# An antibody Fv against an acyl carrier protein

The target is an acyl carrier protein from Xanthocytophaga, or possibly one domain of it: MNIINEKLRHILIDFEIDDRLIPDEALFSDDLGIPYRKIIKLSKRIEKGFSVKAPVSPQHNWNSIADIRNYLYTHIHYSESDC

The starting heavy and light chains are: VH: QVQLTESGPGLVAPSQSLSITCTVSGFSLTIHAVHWVRQPPGKGLEWLVVIIGPDNAFYNSALKSRLSISKDNSKSQVFLKMNSLQTDDTAMYYCARLYGDVYWGQGTTLTVSS VL: DIELTQSPATLSVTPGDSVSLSCRASQSVEDDLHWYQQKSHESPRLLIKYATELESGIPSRFSGSGSGTDFTLSINSVETEDFGMYFCQQGETKPRTFGGGTKLEIK

The two are predicted to dock like this:
Amino acid sequence: MNIINEKLRHILIDFEIDDRLIPDEALFSDDLGIPYRKIIKLSKRIEKGFSVKAPVSPQHNWNSIADIRNYLYTHIHYSESDC
Amino acid sequence: QVQLTESGPGLVAPSQSLSITCTVSGFSLTIHAVHWVRQPPGKGLEWLVVIIGPDNAFYNSALKSRLSISKDNSKSQVFLKMNSLQTDDTAMYYCARLYGDVYWGQGTTLTVSS
Amino acid sequence: DIELTQSPATLSVTPGDSVSLSCRASQSVEDDLHWYQQKSHESPRLLIKYATELESGIPSRFSGSGSGTDFTLSINSVETEDFGMYFCQQGETKPRTFGGGTKLEIK
Repeated sequence: MNIINEKLRHILIDFEIDDRLIPDEALFSDDLGIPYRKIIKLSKRIEKGFSVKAPVSPQHNWNSIADIRNYLYTHIHYSESDC
Repeated sequence: QVQLTESGPGLVAPSQSLSITCTVSGFSLTIHAVHWVRQPPGKGLEWLVVIIGPDNAFYNSALKSRLSISKDNSKSQVFLKMNSLQTDDTAMYYCARLYGDVYWGQGTTLTVSS
Repeated sequence: DIELTQSPATLSVTPGDSVSLSCRASQSVEDDLHWYQQKSHESPRLLIKYATELESGIPSRFSGSGSGTDFTLSINSVETEDFGMYFCQQGETKPRTFGGGTKLEIK
């Protein structure tokens, strides 16, 4: 069970991306043809949805589903006591 | 090159069902979603549905009870079905990619008449 | 559902005139608003994407502006090939919705 993965999937589906059909390593621009403006909107939606800030550097950009998923796993604090 | 081509019955009697097919080339249905849009004669465009994955279709809420969509990725085909047709369902029916680069099919005319 | 209201319904102009077409959304669509041209018996043609970005191959006399709820398509010095229907479309929410259109016709 992975709450991060379920929430991420719902956001990606709003952007017409099904992570079950697309390799996580596929590049949004180069492999999927997603325009830069839409990548920016996706990033803002993820920032809002997870209360995080996307990295803004050449080495740490969110260029794929893998980049986003790895970032969220590293930076999201789970609170099991909230159950 | 990207192409979308609609094919359908042309003329259908009221109360029957529509079945139309969108055949695509130049891209993979596993990557790019296909939308259906219709246009009644002399009127505006009405968005109907998008299919994204096997479990992910989003329907126009006013038409949801009459619409179903499916696809066969290996045949590069998307299938639209609409039940309980009435004369006001007469329209040009388009399939399109509306995300990223935009591509429209040429459309197929459906006439609903007794 | 987000309603898009286009005005005016019809614009009658002479070639060489400059015109503006309005599209208003019932709630914010941010910049996810797109403009199409449609001539008789043709599929819609994308002109402007994301409110302001000119689509490749579209003449520079077309431009878009606005954000949020109020959007404008401008045609600077209308040419005879520009007559036809113009639609706005929002992609912010599902269902995707279209405006009712503005007919640009020769005076």

The heavy chain meets a mixed surface, where the target's hydrophobic Ile13, Leu21 and Leu32 lie among Glu16, Asp18 and Arg20. The light chain mainly faces a basic helical patch of Arg37, Lys38 and Lys41.

Binder residues are marked heavy or light, and all others belong to the target. Numbering is sequential along each chain. Every structure, gain, loss and tie here is computed rather than measured.

## Around CDR-H2

Heavy Pro54, in CDR-H2, rests against Leu21. What does changing proline 54 to leucine do to predicted affinity?

It raises it greatly, and this variant becomes the running best. Heavy Leu54 touches Arg20 and Leu21, and its backbone hydrogen-bonds to Asp18. Leucine probably helps through its longer reach and the backbone NH that proline lacks.

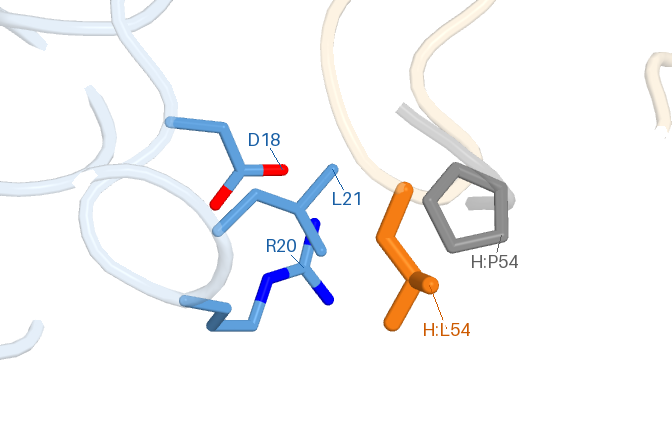
Heavy proline 54 to leucine beside Asp18, Arg20 and Leu21, with the old side chain gray, the new one orange and target residues blue. In every panel, a dashed line is a polar contact in that particular model; the discussion ignores those that don't recur across predictions.

Heavy Gly53 grazes Asp18 and Leu21, while light Arg96, in CDR-L3, salt-bridges Glu16. With heavy glycine 53 to tryptophan and light arginine 96 to glutamine, would you expect a stronger or weaker binder?

Far weaker in the prediction, with no reliable pose. Crowding or the missing charge could be responsible.

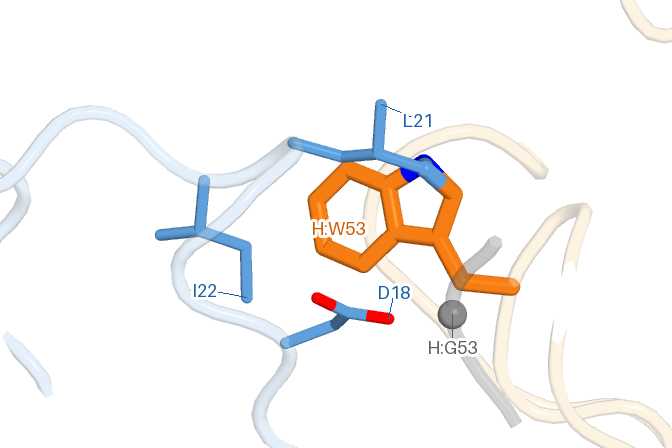
Heavy glycine 53 to tryptophan near Asp18, Leu21 and Ile22.

Heavy Thr30, in CDR-H1, touches Leu21, and heavy Ile52 lies against Ile13 and Glu16. Which word fits binding after heavy threonine 30 to glycine and isoleucine 52 to leucine: stronger or weaker?

Weaker, by a large computed margin. No dependable pose emerges to show why.

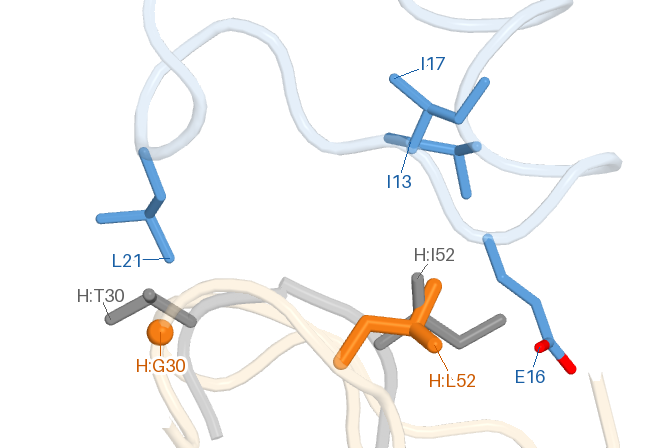
Heavy threonine 30 to glycine and isoleucine 52 to leucine, with Ile13, Glu16 and Leu21.

## The basic patch and the Leu21 loop

Heavy Ile31 contacts Leu32, and light Glu92 pairs with Lys41. Is a variant with heavy isoleucine 31 to arginine and light glutamate 92 to aspartate worth pursuing?

No, it is predicted to bind worse. Heavy Arg31 keeps the Leu32 contact, but the shorter light Asp92 scarcely reaches Lys41, and light Glu30 also loses its bridge there. Reduced charge pairing may contribute.

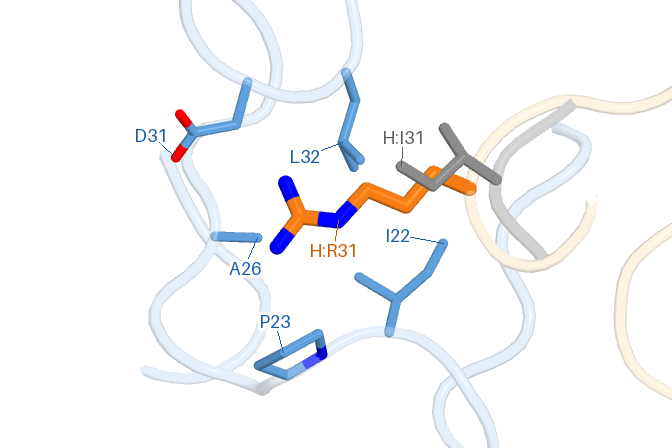
Heavy isoleucine 31 to arginine near Ile22, Asp31 and Leu32.

Light Tyr50, in CDR-L2, lies against Arg37 and Lys38, and light Gly91 skims Lys38. What do light tyrosine 50 to glutamate and glycine 91 to glutamate do to affinity?

Nothing meaningful, as computed, so neither is kept. Light Glu50 bridges to Arg37 and light Glu91 to Lys38, but light Glu92 loses its bridge to Lys41. Gains and losses may cancel.

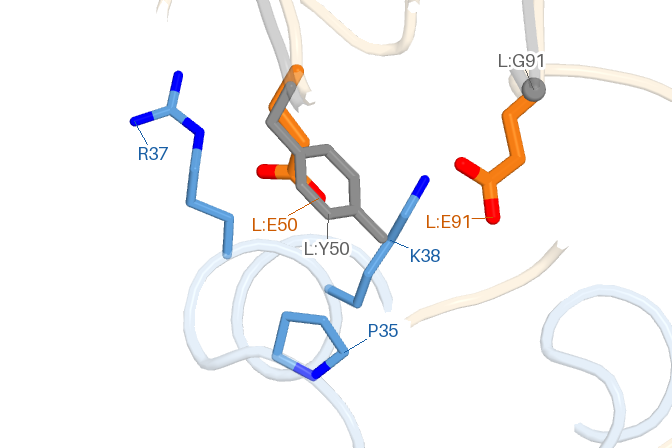
Light tyrosine 50 and glycine 91, each changed to glutamate, with Pro35, Arg37 and Lys38.

Heavy Gly53 sits just within reach of Asp18 and Leu21. Would glycine 53 to aspartate, alone, make a stronger or weaker binder?

A much weaker one, by prediction. Heavy Asp53 touches Leu21 and bridges to Arg20, but presses against the like-charged Asp18. Heavy Leu54 loses its hydrogen bond and packing, suggesting that a side chain here disturbs the loop's fit.

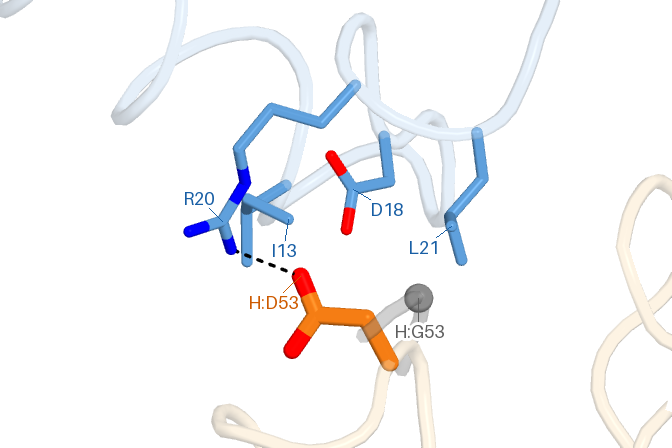
Heavy glycine 53 to aspartate among Asp18, Arg20 and Leu21.

Heavy Thr30 meets Leu21, while light Asp32, in CDR-L1, salt-bridges Lys38. Is binding stronger or weaker after heavy threonine 30 to valine and light aspartate 32 to methionine?

Weaker, as modelled. Heavy Val30 still meets Leu21, while light Met32 leans on Lys41. Losing the bridge to Lys38, and light Glu92's to Lys41, plausibly outweighs a new one between light Lys94 and Asp14.

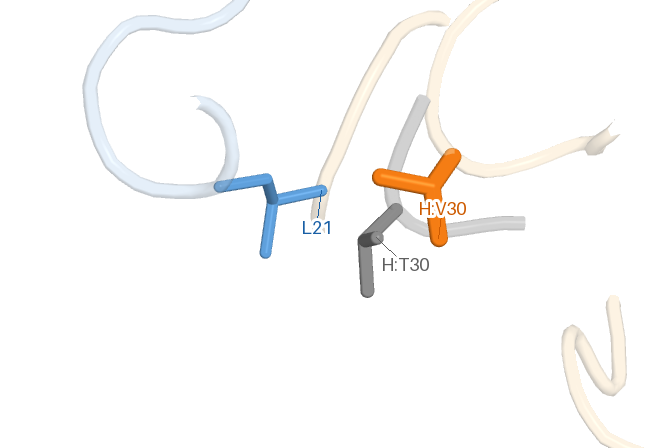
Heavy threonine 30 to valine beside Leu21.

Heavy Gly53 brushes Asp18 and Leu21, and light Tyr50 covers Arg37 and Lys38. Is heavy glycine 53 to proline with light tyrosine 50 to tryptophan worth pursuing?

No, predicted binding is far worse and the pose is uncertain. Proline may restrict the loop, or the larger ring may fit poorly.

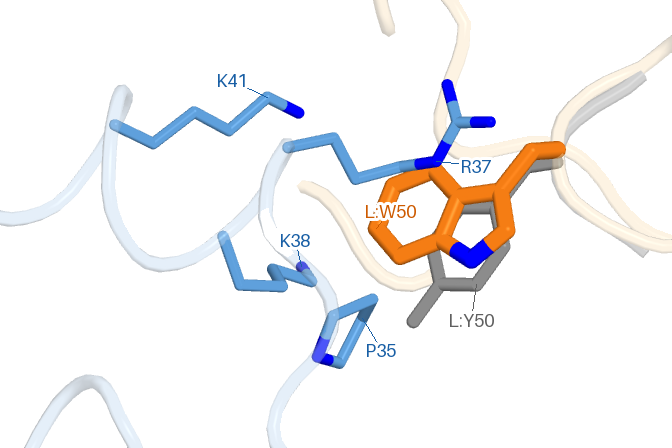
Light tyrosine 50 to tryptophan, laid onto the earlier design's pose, with Pro35, Arg37 and Lys38.

In the running best, heavy Asn56 of CDR-H2 touches Ile13. What does asparagine 56 to serine do to affinity?

Predicted affinity holds steady, and the running best stands. Heavy Ser56 keeps Ile13 and hydrogen-bonds to Arg20, while light Lys94 gains a bridge to Asp14. Either small polar residue seems acceptable.

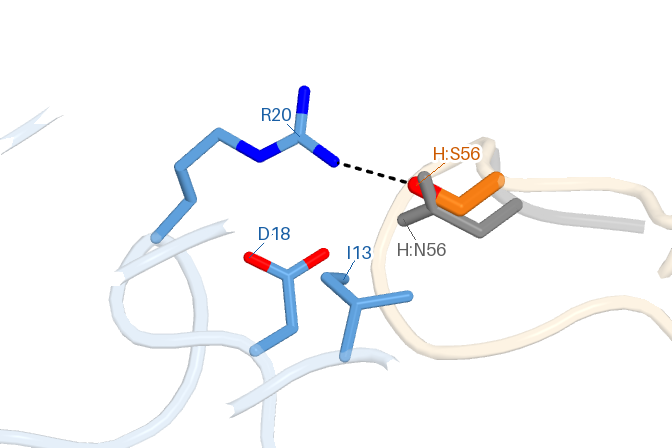
Heavy asparagine 56 to serine with Ile13, Asp18 and Arg20.

## The loops around Glu16 and Arg37

Heavy Tyr99, in CDR-H3, contacts Phe15, Glu16 and Lys38, whereas light Thr52 has no lasting partner. Would heavy tyrosine 99 to leucine with light threonine 52 to aspartate give a stronger or weaker binder?

Stronger, by prediction, and both substitutions join the running best. Heavy Leu99 retains Glu16 and Lys38, light Asp52 bridges to Arg37, and heavy Ile31 gains Ile22. Another acid should suit the basic patch, though neither substitution can be credited alone.

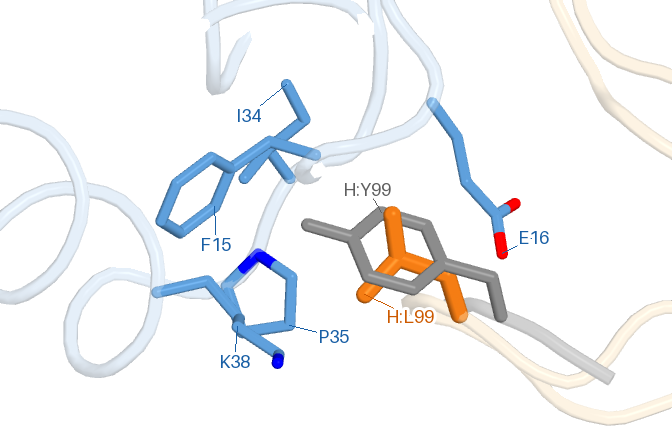
Heavy tyrosine 99 to leucine with Phe15, Glu16 and Lys38.

Heavy Ile52 rests on Ile13 and Glu16, and light Asp31 bridges both Arg37 and Lys41. Which describes binding after heavy isoleucine 52 to phenylalanine and light aspartate 31 to serine: stronger or weaker?

Much weaker, as computed, without a trustworthy pose. The ring may be too bulky, and serine cannot replace the charge.

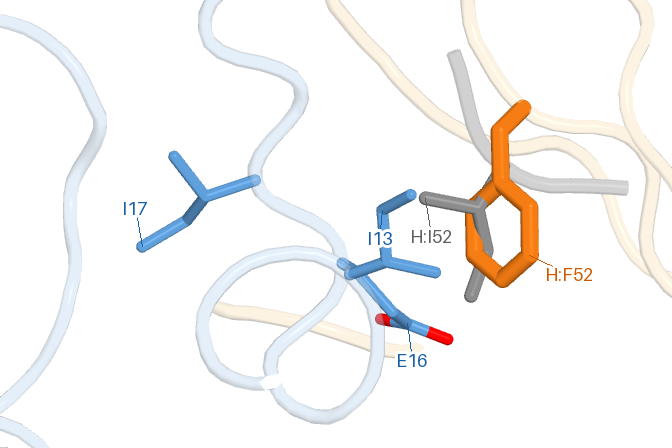
Heavy isoleucine 52 to phenylalanine near Ile13, Glu16 and Ile17.

Heavy Ile31 touches Ile22 and Leu32, and heavy Ile52 touches Ile13 and Glu16. Are heavy isoleucine 31 to leucine and isoleucine 52 to leucine worth pursuing together?

No, the variant is expected to bind far worse. Both leucines keep those partners, but heavy Asp55 loses its Arg20 bridge and heavy Asn56 leaves Ile13. Altered branching may shift neighbouring residues, though the contacts only partly explain so large a drop.

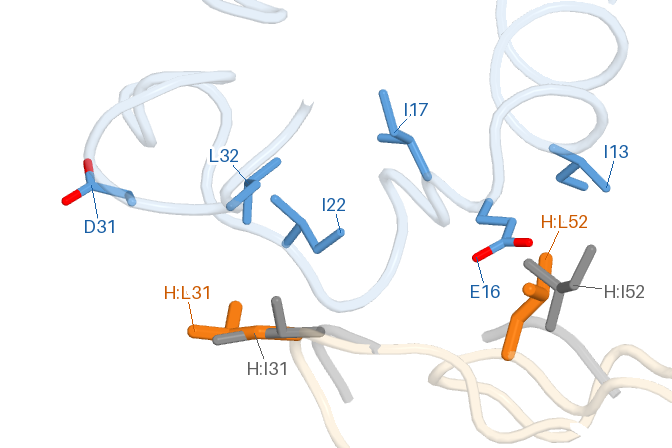
Heavy isoleucines 31 and 52, each changed to leucine, with Ile13, Glu16, Ile22 and Leu32.

Heavy Leu54 engages Asp18, Arg20 and Leu21, while heavy Leu99 meets Glu16 and Lys38. What do heavy leucine 54 to serine and leucine 99 to phenylalanine do to affinity?

They lower predicted affinity sharply. Heavy Ser54 hardly reaches Asp18 and Leu21, and although heavy Phe99 adds Ile34, heavy Ile31 loses both partners. Reduced hydrophobic packing is a likely cause.

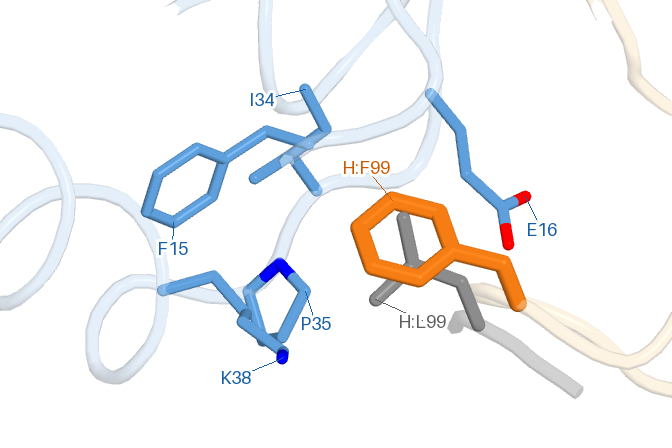
Heavy leucine 99 to phenylalanine with Glu16, Ile34 and Lys38.

Heavy Leu54 hydrogen-bonds to Asp18 and lies against Arg20 and Leu21. Would reverting leucine 54 to proline give a stronger or weaker binder?

Far weaker, as modelled. Heavy Pro54 keeps only Leu21, while heavy Ile31 loses Ile22 and heavy Ile52 loses Ile13. Leucine apparently helps seat the surrounding residues too.

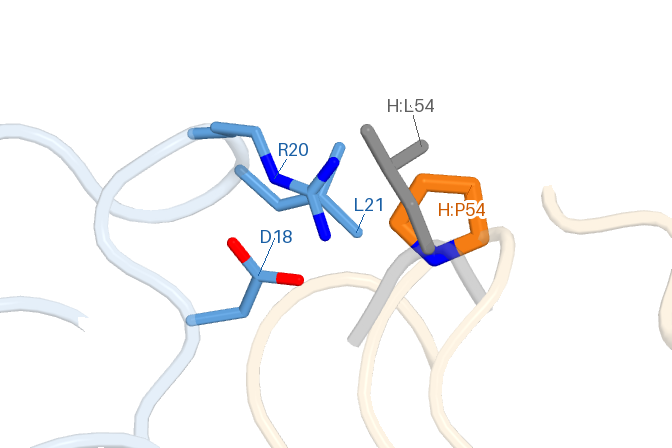
Heavy leucine 54 to proline beside Asp18, Arg20 and Leu21.

Heavy Ile52 contacts Ile13 and Glu16, and heavy Gly53 skirts Asp18 and Leu21. Is binding stronger or weaker after heavy isoleucine 52 to histidine and glycine 53 to lysine?

Much weaker in the prediction, with no convincing pose. A polar ring beside a long charged side chain may not fit here.

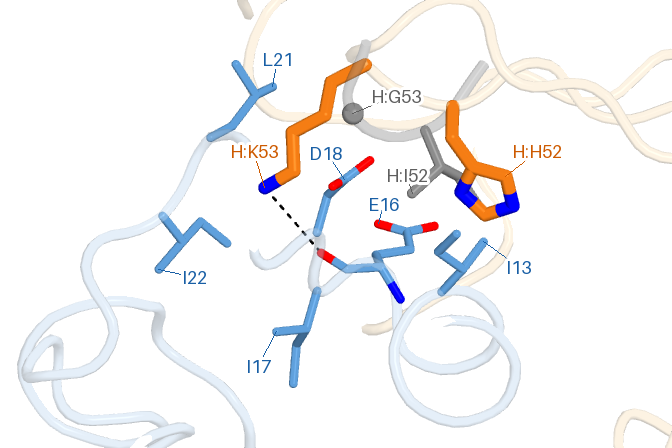
Heavy isoleucine 52 to histidine and glycine 53 to lysine, with Ile13, Glu16, Asp18 and Leu21.

## Ile13, Asp14 and Lys41

Heavy Asn56 now touches Ile13 and hydrogen-bonds to Asp18, while light Lys94, in CDR-L3, hydrogen-bonds to Asp14's backbone. Is heavy asparagine 56 to serine with light lysine 94 to phenylalanine worth pursuing?

Yes, it is predicted to bind better and becomes the running best. Heavy Ser56 keeps Ile13 and bonds to Arg20, light Phe94 lies against Asp14, and heavy Leu99 gains Pro35. Serine alone makes little difference in an earlier background, which hints that the ring's packing contributes.

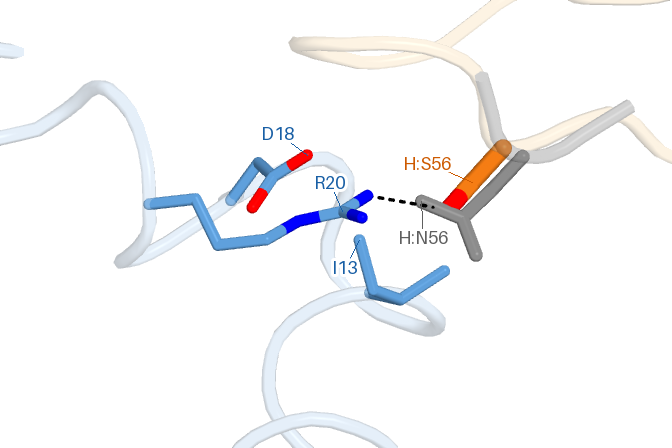
Heavy asparagine 56 to serine beside Ile13, Asp18 and Arg20.

Light Glu30, in CDR-L1, salt-bridges Lys41. What does glutamate 30 to tryptophan do to affinity?

Nothing meaningful in the prediction, so it is not kept. Light Trp30 only grazes Lys41, but light Asp32 forms a bridge there, perhaps compensating.

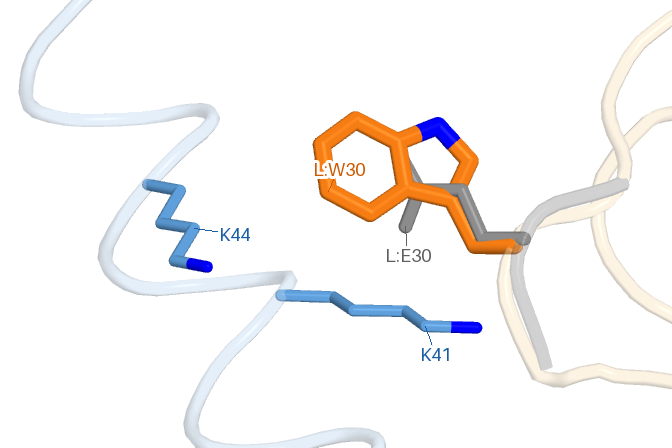
Light glutamate 30 to tryptophan near Lys41 and Lys44.

## The whole interface

The overall best carries heavy Leu54, Ser56 and Leu99 with light Asp52 and Phe94. It is predicted to bind far better than the start, through a confidently modelled interface.

Its sequences are: VH: QVQLTESGPGLVAPSQSLSITCTVSGFSLTIHAVHWVRQPPGKGLEWLVVIIGLDSAFYNSALKSRLSISKDNSKSQVFLKMNSLQTDDTAMYYCARLLGDVYWGQGTTLTVSS VL: DIELTQSPATLSVTPGDSVSLSCRASQSVEDDLHWYQQKSHESPRLLIKYADELESGIPSRFSGSGSGTDFTLSINSVETEDFGMYFCQQGETFPRTFGGGTKLEIK

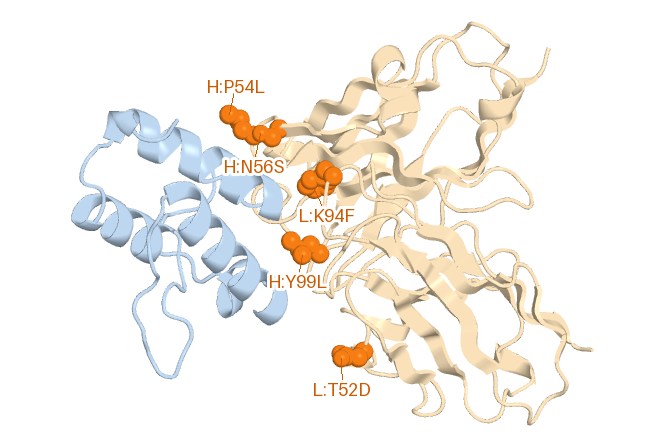
The final complex, target pale blue and binder pale orange, with side chains that differ from the start as orange spheres.

The predictions favor a closely fitted CDR-H2. The clearest preferences are leucine at heavy 54, offering hydrophobic reach and a backbone hydrogen bond, and glycine at heavy 53. Heavy 56 accepts asparagine or serine. Isoleucine looks safest at heavy 31 and 52, and leucine serves at heavy 99, although these positions change only in paired substitutions.

They also favor acids at light 31, 32, 52, 53 and 92, facing Arg37, Lys38 and Lys41, and probably an aromatic ring at light 94. Heavy His35 and light Arg96 hold Glu16, while heavy Asp55 pairs with Arg20.

For predicted binding, avoid proline at heavy 54, side chains at heavy 53, reshaping heavy Ile52, and giving up salt bridges to the basic patch without replacing them.